# Designing a minibinder against a Bacillales nitroreductase

An arginine on a loop, next to a glutamate and a short step from a tryptophan, was the landmark of this site on a nitroreductase from Bacillales. The loop joined a helical stretch to a region of strands, and both offered a mixture of charged and nonpolar side chains.

Target sequence: MKLIDQVIVPLSELQIDHHRPVSQKLVLELLNHAVWAPNHMLREPWRFIYVDRGEVDKLEWFSHHPAAHLIIVIKNSSNPMKQNENIAAAFCLIQNFQLLANERELGVNICVHKWMSDRQACAKLGVSEKETIVAVLELAYGVKHQGGRQRKLPNSLNWSLLSEG

Starting binder, 91 residues: MSRAEAKKRLEKALIRLHFAVNESDARGAERAAAEVKELLRLVVGDPGVLRRADDQVERIRGLAGALGDKYTRRDAFEAIRAINMILVDNQ

Structure prediction before any mutation:
């Protein structure tokens, strides 16, 4: 079995344990390691909002299926290049988090939705106009489905060599 | 002020501290750290836990004048993360 098959397990490939809560302490421990992502000048332009299952009923944008949600927020920059760098760094952090979580058998689904740019939704979540929600992570424990994984379709890459036109 | 209110204010102060550190804002970091120190006294009952969190606040205050240095910022971020872990461990 290839290493990549063992390390990256999407939430959709798990039989979710709906009775096992996800602790704030575990999430914070994983985040403390995940922040070693590539970032410009060791800046940390991010913050996190933990939403346990009990708070989801008050919010119309979250699925009730996961045990917890983690909102990934960045501080906005008026410099477009810096803004792009901050978003990219946040997704490097997110990938680190997913790998660390999967090592602990915690499934992660990375959600990016149109509502995340809606100002009324952001305000209700405590996200100011000076900030951007870059993703919401859905968190749940689970085990791999029998027989539903291992199928790999032929993969084609869209690549080219730089050449004169 | 209630303990629940103090906890909410503490969360906001820690966020302000984080971004002050991130932006190398020495005065903002000092103001946010002072607020964190005061709110910790309202939130944390155990004196040993309070002392451990307060030590991290004072570490950040000692770093505030040099937040232009990326390794100094890294140390300040680690102190903020330590405060958050102490709070989570002692809810």
């Amino acid at each position: 079995m290839k290493l990549i098959d063992q390390v990256i397990v999407p939430l959709s490939e798990l039989q979710i344990d709906h009775h096992r809560p996800v602790s704030q302490k575990l999430v914070l421990e994983l985040l403390n390691h995940a922040v070693w992502a590539p970032n410009h000048m060791l800046r940390e332009p991010w913050r996190f909002i933990y939403v346990d299952r009990g708070e989801v009923d008050k919010l119309e944008w979250f699925s009730h299926h996961p045990a917890a949600h983690l909102i990934i927020v960045i501080k906005n920059s008026s410099n477009p290049m810096k803004q792009n760098e901050n978003i990219a760094a946040a997704f490097c952090l997110i990938q680190n988090f997913q790998l660390l979580a999967n090592e602990r058998e915690l499934g992660v689904n990375i959600c990016v939705h149109k509502w995340m740019s809606d100002r009324q939704a952001c305000a209700k979540l405590g996200v100011s106009e000076k900030e951007t929600i870059v993703a919401v992570l859905e968190l749940a424990y689970g085990v791999k489905h029998q027989g539903g994984r291992q199928r790999k379709l032929p993969n084609s890459l869209n690549w080219s060599l730089l050449s004169e036109g | 002020m209630s303990r629940a209110e103090a906890k909410k204010r503490l969360e906001k102060a820690l966020i302000r501290l984080h971004f002050a550190v991130n932006e190398s804002d020495a005065r903002g970091a000092e103001r946010a750290a002072a607020e964190v120190k005061e709110l910790l006294r309202l939130v944390v009952g155990d004196p040993g836990v309070l002392r451990r969190a307060d030590d991290q606040v004072e570490r950040i205050r000692g770093l505030a004048g040099a937040l232009g240095d990326k390794y100094t910022r890294r140390d300040a971020f680690e102190a903020i993360r330590a405060i958050n872990m102490i709070l989570v461990d002692n809810q």

The binder met the site mainly with two helices. Helix 1 lay against the landmark, target Arg43, and against the target strand residues Trp46, Arg47 and Lys75. Helix 4 ran from the same loop along the target helix carrying Lys25 and Leu28.

All structures and binding changes described here were computed, and none was observed in an experiment. Each variant was made from the best design so far, called the template, and compared with it. Changes always refer to binder residues.

Variant 1. With F19N/E23D/M85Q, predicted affinity fell steeply. No reliable bound arrangement emerged, so only the old contacts offered clues. Binder Phe19 had rested against target Pro45, Trp46, Arg47 and Lys75, binder Glu23 had formed a salt bridge with that lysine, and binder Met85 had covered target Leu28 and Glu29. Losing nonpolar surface on both helices while shortening the acid could account for the result, but the effects could not be separated.

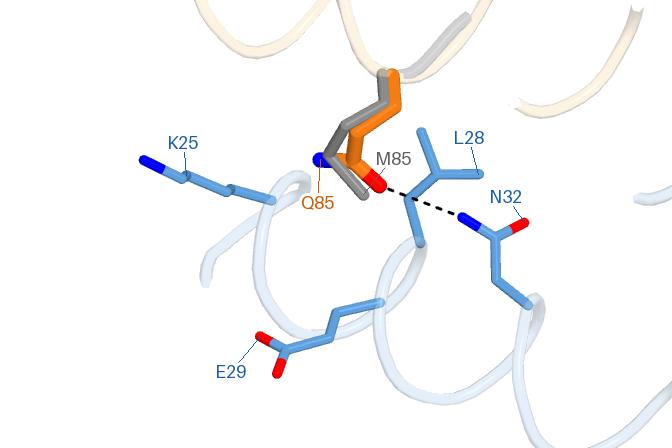
M85Q is shown near target Lys25, Leu28, Glu29 and Asn32, with the old side chain gray, the new one orange and target residues blue. In every panel, a dashed line is a polar contact in that particular model; the text follows the consensus of the predictions, so the two can differ.

Variant 2. D89E was predicted to bind better and became the template. At the end of helix 4, the glutamate still lay against target Lys25, although the aspartate's salt bridge was gone. Helix 1 also adjusted: binder Asn22 traded a hydrogen bond to the backbone of target Glu44 for bonds to target Lys75 and the Arg43 backbone. Binder Glu23 settled against target Lys75, while binder Phe19 left target Pro45 and Trp46. The benefit may have come from this overall reseating.

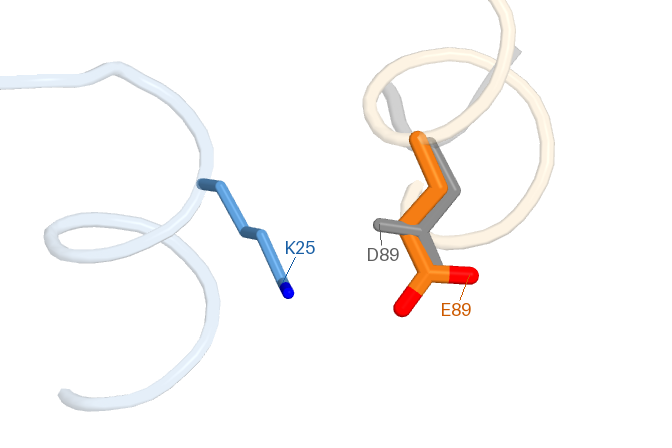
D89E is shown beside target Lys25.

Variant 3. I15D was predicted to weaken binding. The aspartate, in helix 1, kept the isoleucine's contact with target Arg47 and added a salt bridge, but the helix 1 adjustments of variant 2 were reversed. Charged groups must shed water to pair, and in this template the new pair may not have repaid that cost and the rearrangement.

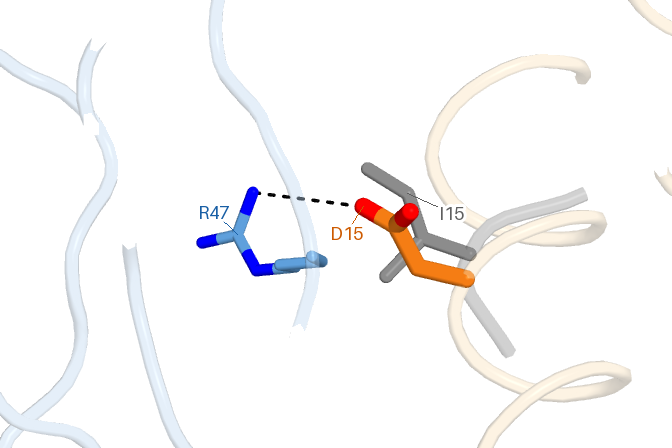
I15D is shown with target Arg47.

Variant 4. E38A left predicted affinity essentially unchanged, and the template stayed. Neither side chain at this helix 2 position made a lasting contact with the target, which probably explained why removing the charge mattered so little.

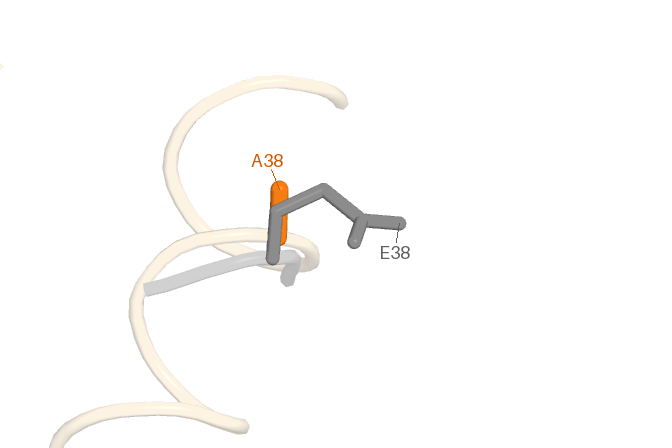
E38A is shown with no target residue near enough to draw.

Variant 5. A79G was predicted to be tolerated, without a gain, and was not kept. Although it belonged to helix 4, position 79 did not engage the target before or after. Glycine tends to destabilize helices, but no such cost was apparent in this comparison.

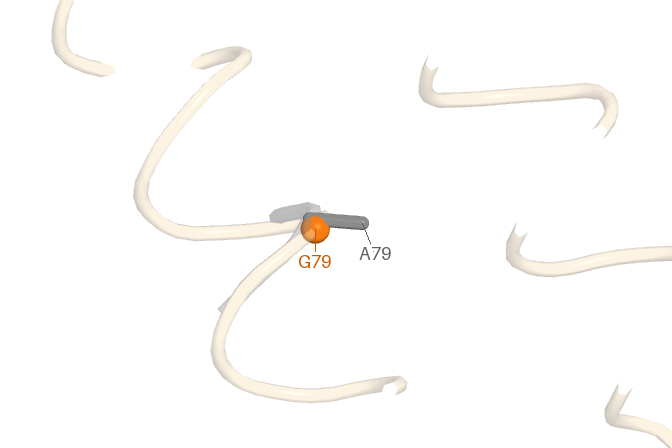
A79G appears without any nearby target residue.

Variant 6. N22L/S24K/E89F was a far poorer predicted binder and could not be placed on the target with confidence. In the template, binder Asn22 had hydrogen bonded to target Arg43 and Lys75, and binder Ser24, in the loop after helix 1, to the same arginine. Leucine cannot make side-chain hydrogen bonds, and lysine would bring a like charge toward the arginine. Phenylalanine also removed the acid beside target Lys25. Any of these changes could have contributed.

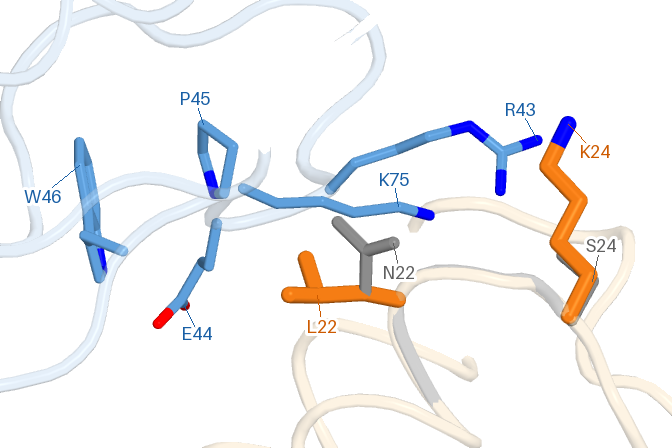
N22L and S24K are laid onto the template's pose beside target Arg43, Glu44, Pro45, Trp46 and Lys75.

Variant 7. Predicted affinity fell with E23Y. The tyrosine, at the end of helix 1, still leaned on target Lys75 but could not reproduce the glutamate's salt bridge. Since the other contacts held, the negative charge seemed to be what this position contributed.

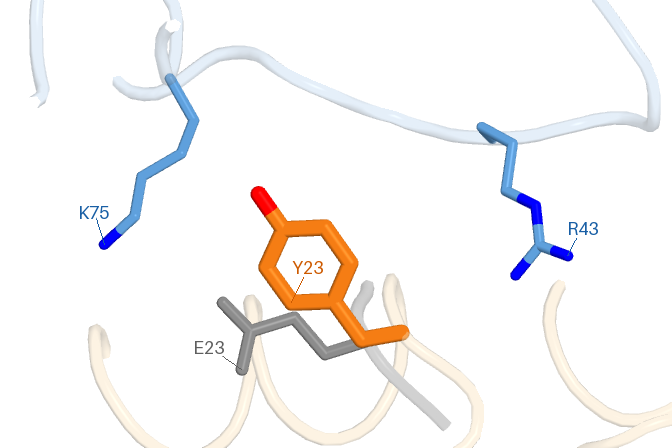
E23Y is shown with target Arg43 and Lys75.

Variant 8. H18R was predicted to be severely damaging. The histidine in helix 1 had hydrogen bonded to the backbone of target Glu44 and Trp46. Arginine kept only the latter bond and lay against target Arg47. Binder Phe19 exchanged its contact with that residue for one with target Glu131, and binder Asn22 lost its bond to target Lys75. Backbone groups have little freedom to adapt, so the compact ring probably fitted a spacing that the longer side chain could not.

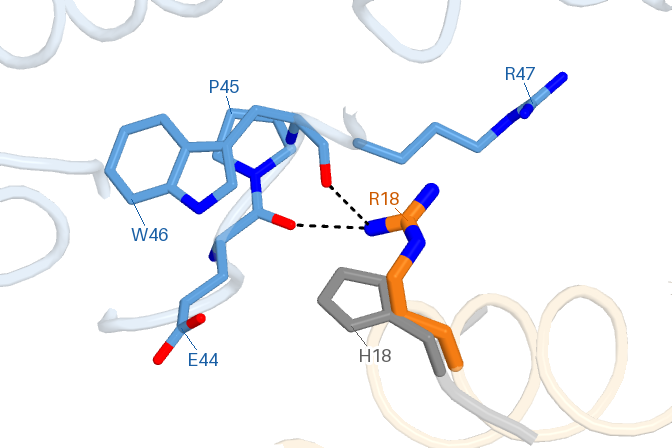
H18R is shown alongside target Glu44, Pro45, Trp46 and Arg47.

Variant 9. E23D/F77K/V88E was predicted to bind far worse, and it gave no dependable complex. One change shortened the acid paired with target Lys75. The others put charges on helix 4, where binder Phe77 had covered target Arg43 and Glu44, and binder Val88 had nestled against target Gln24, Lys25 and Leu28. Opposite charges were available nearby, but these spots may have needed nonpolar packing more. No single change could be blamed.

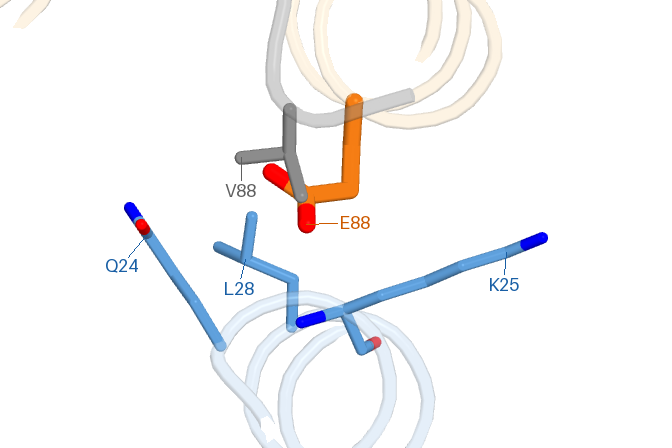
V88E is shown with target Gln24, Lys25 and Leu28.

Variant 10. E89A made a poorer predicted binder. Alanine lost the contact with target Lys25, and the contacts that binder Asn22 and Glu23 had gained in variant 2 disappeared. Since glutamate outperformed both aspartate and alanine, its reach along the lysine may have helped to seat the whole binder.

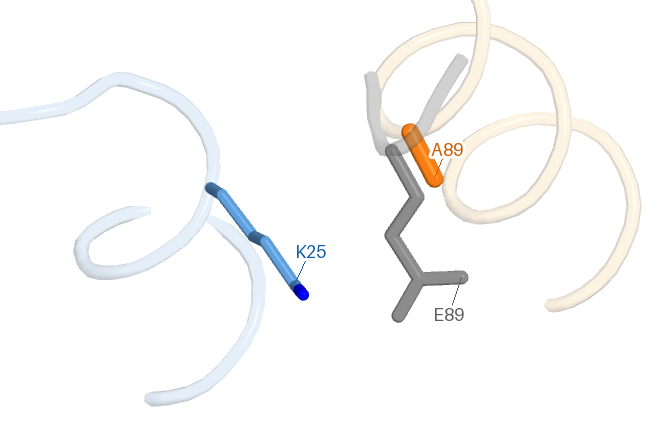
E89A is shown next to target Lys25.

Variant 11. F77I was predicted to weaken binding drastically, leaving the binder's position on the target uncertain. The phenylalanine in helix 4 had lain across target Arg43 and Glu44. Isoleucine is also nonpolar, but it lacks the flat aromatic face that suits an arginine side chain. This single change suggested that shape mattered here as well as hydrophobicity.

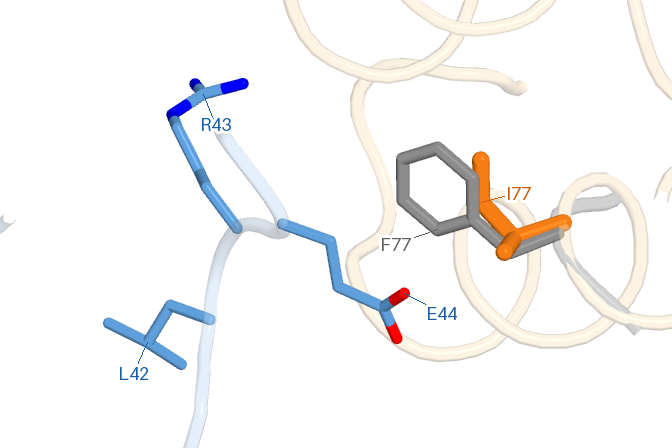
F77I is shown near target Leu42, Arg43 and Glu44.

Variant 12. With I15W, predicted affinity dropped. The tryptophan touched target Arg47 as the isoleucine had, and its extra bulk found no new steady partner. The contacts did not explain the loss.

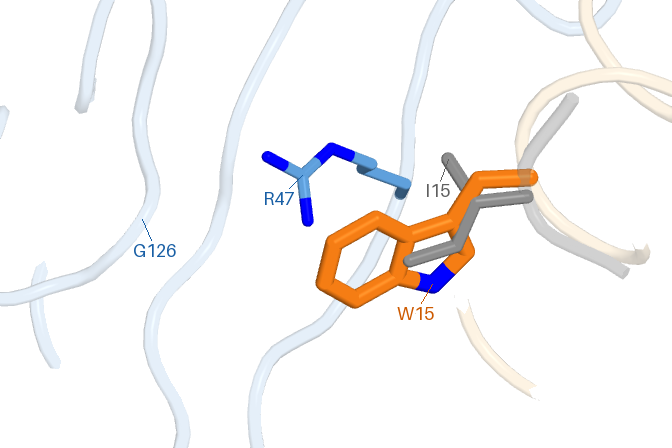
I15W is shown with target Arg47 and Gly126.

Variant 13. G68P was predicted to bind about as well as the template and was not carried forward. Neither residue made a persistent target contact, and this binder loop apparently accommodated the much stiffer proline.

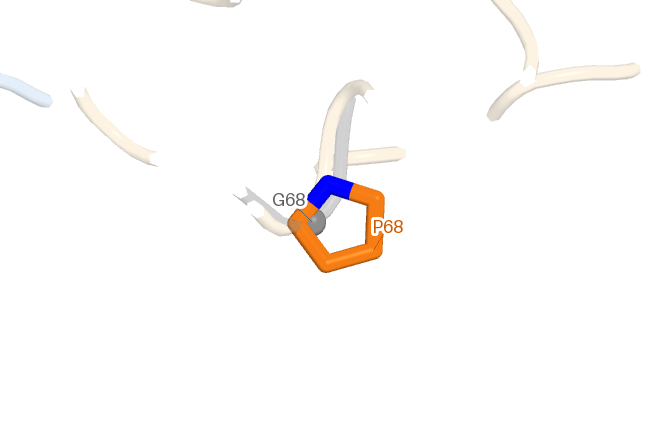
G68P is shown with no target residue within drawing distance.

Variant 14. Predicted affinity rose with R9E/I15D/F19W, which became the template. All three changes lay in helix 1. Binder Phe19 had touched only target Arg47 and Lys75, whereas tryptophan also reached target Pro45, Trp46, Ile74 and Glu131, and hydrogen bonded to that glutamate. Binder Asp15 again formed a salt bridge with target Arg47, and position 9 stayed out of steady contact. The broader ring with its NH donor offered a plausible explanation, especially as I15D alone had been unfavorable. However, neither F19W nor R9E was tested alone, so the gain belonged to the combination.

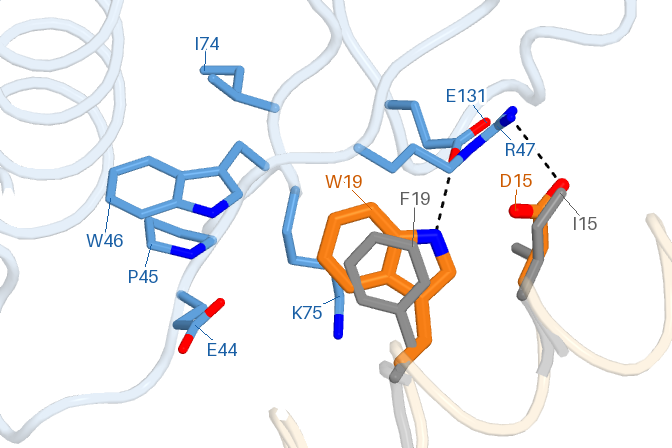
F19W and I15D are shown among target Glu44, Pro45, Trp46, Arg47, Ile74, Lys75 and Glu131.

Variant 15. N84R was predicted to be advantageous and was kept. Both side chains at this helix 4 position only grazed target Leu28, so the contacts gave no clear reason. Arginine favors helices more than asparagine does, which might have helped.

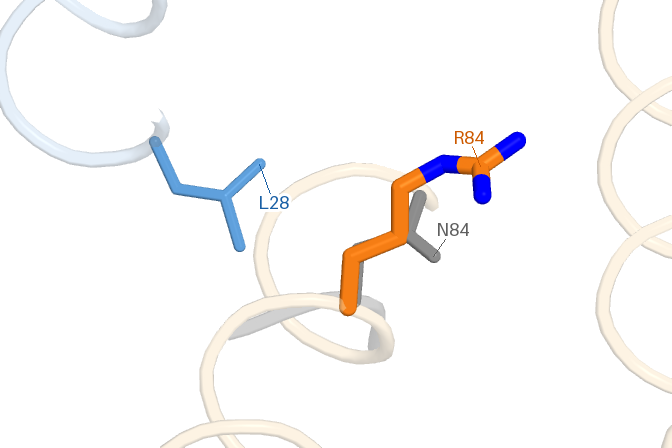
N84R is shown beside target Leu28.

Variant 15 was the best design overall. It carried R9E/I15D/F19W/N84R/D89E, had a confidently modelled interface, and was predicted to bind far better than the starting binder.

Final sequence: MSRAEAKKELEKALDRLHWAVNESDARGAERAAAEVKELLRLVVGDPGVLRRADDQVERIRGLAGALGDKYTRRDAFEAIRAIRMILVENQ

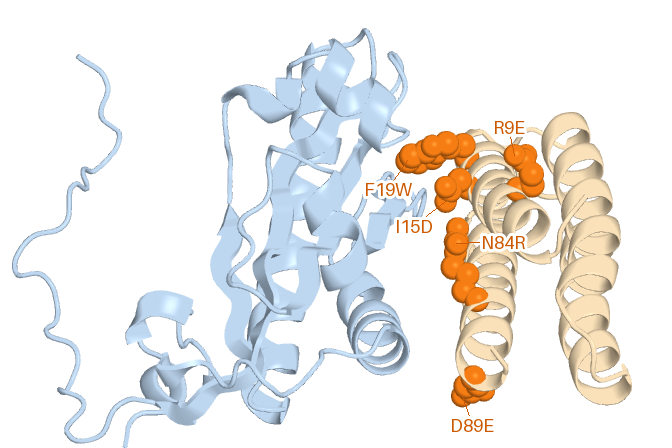
The final complex is shown with the target pale blue, the binder pale orange and the side chains that differ from the start as orange spheres.

On binder helix 1, the predictions favored precise polar contacts around a large aromatic ring. Histidine suited position 18, where it bonded to the target backbone, and glutamate suited position 23, opposite target Lys75. Tryptophan at 19 spread over the target strands and was favored together with Asp15 and Glu9. Binder Asn22 and Ser24 supplied small hydrogen-bonding groups at target Arg43, although they were changed only in combination.

On helix 4, the predictions favored phenylalanine at 77 against the target loop, arginine at 84, and glutamate at 89 beside target Lys25. Nonpolar binder Met85 and Val88 covered target Leu28, with support again coming only from combined changes. The predictions argued against arginine at 18, tyrosine at 23, loss of the ring at 77, shorter side chains at 89, and aspartate or tryptophan as a lone change at 15. Single changes away from the interface, at 38, 68 and 79, made little predicted difference.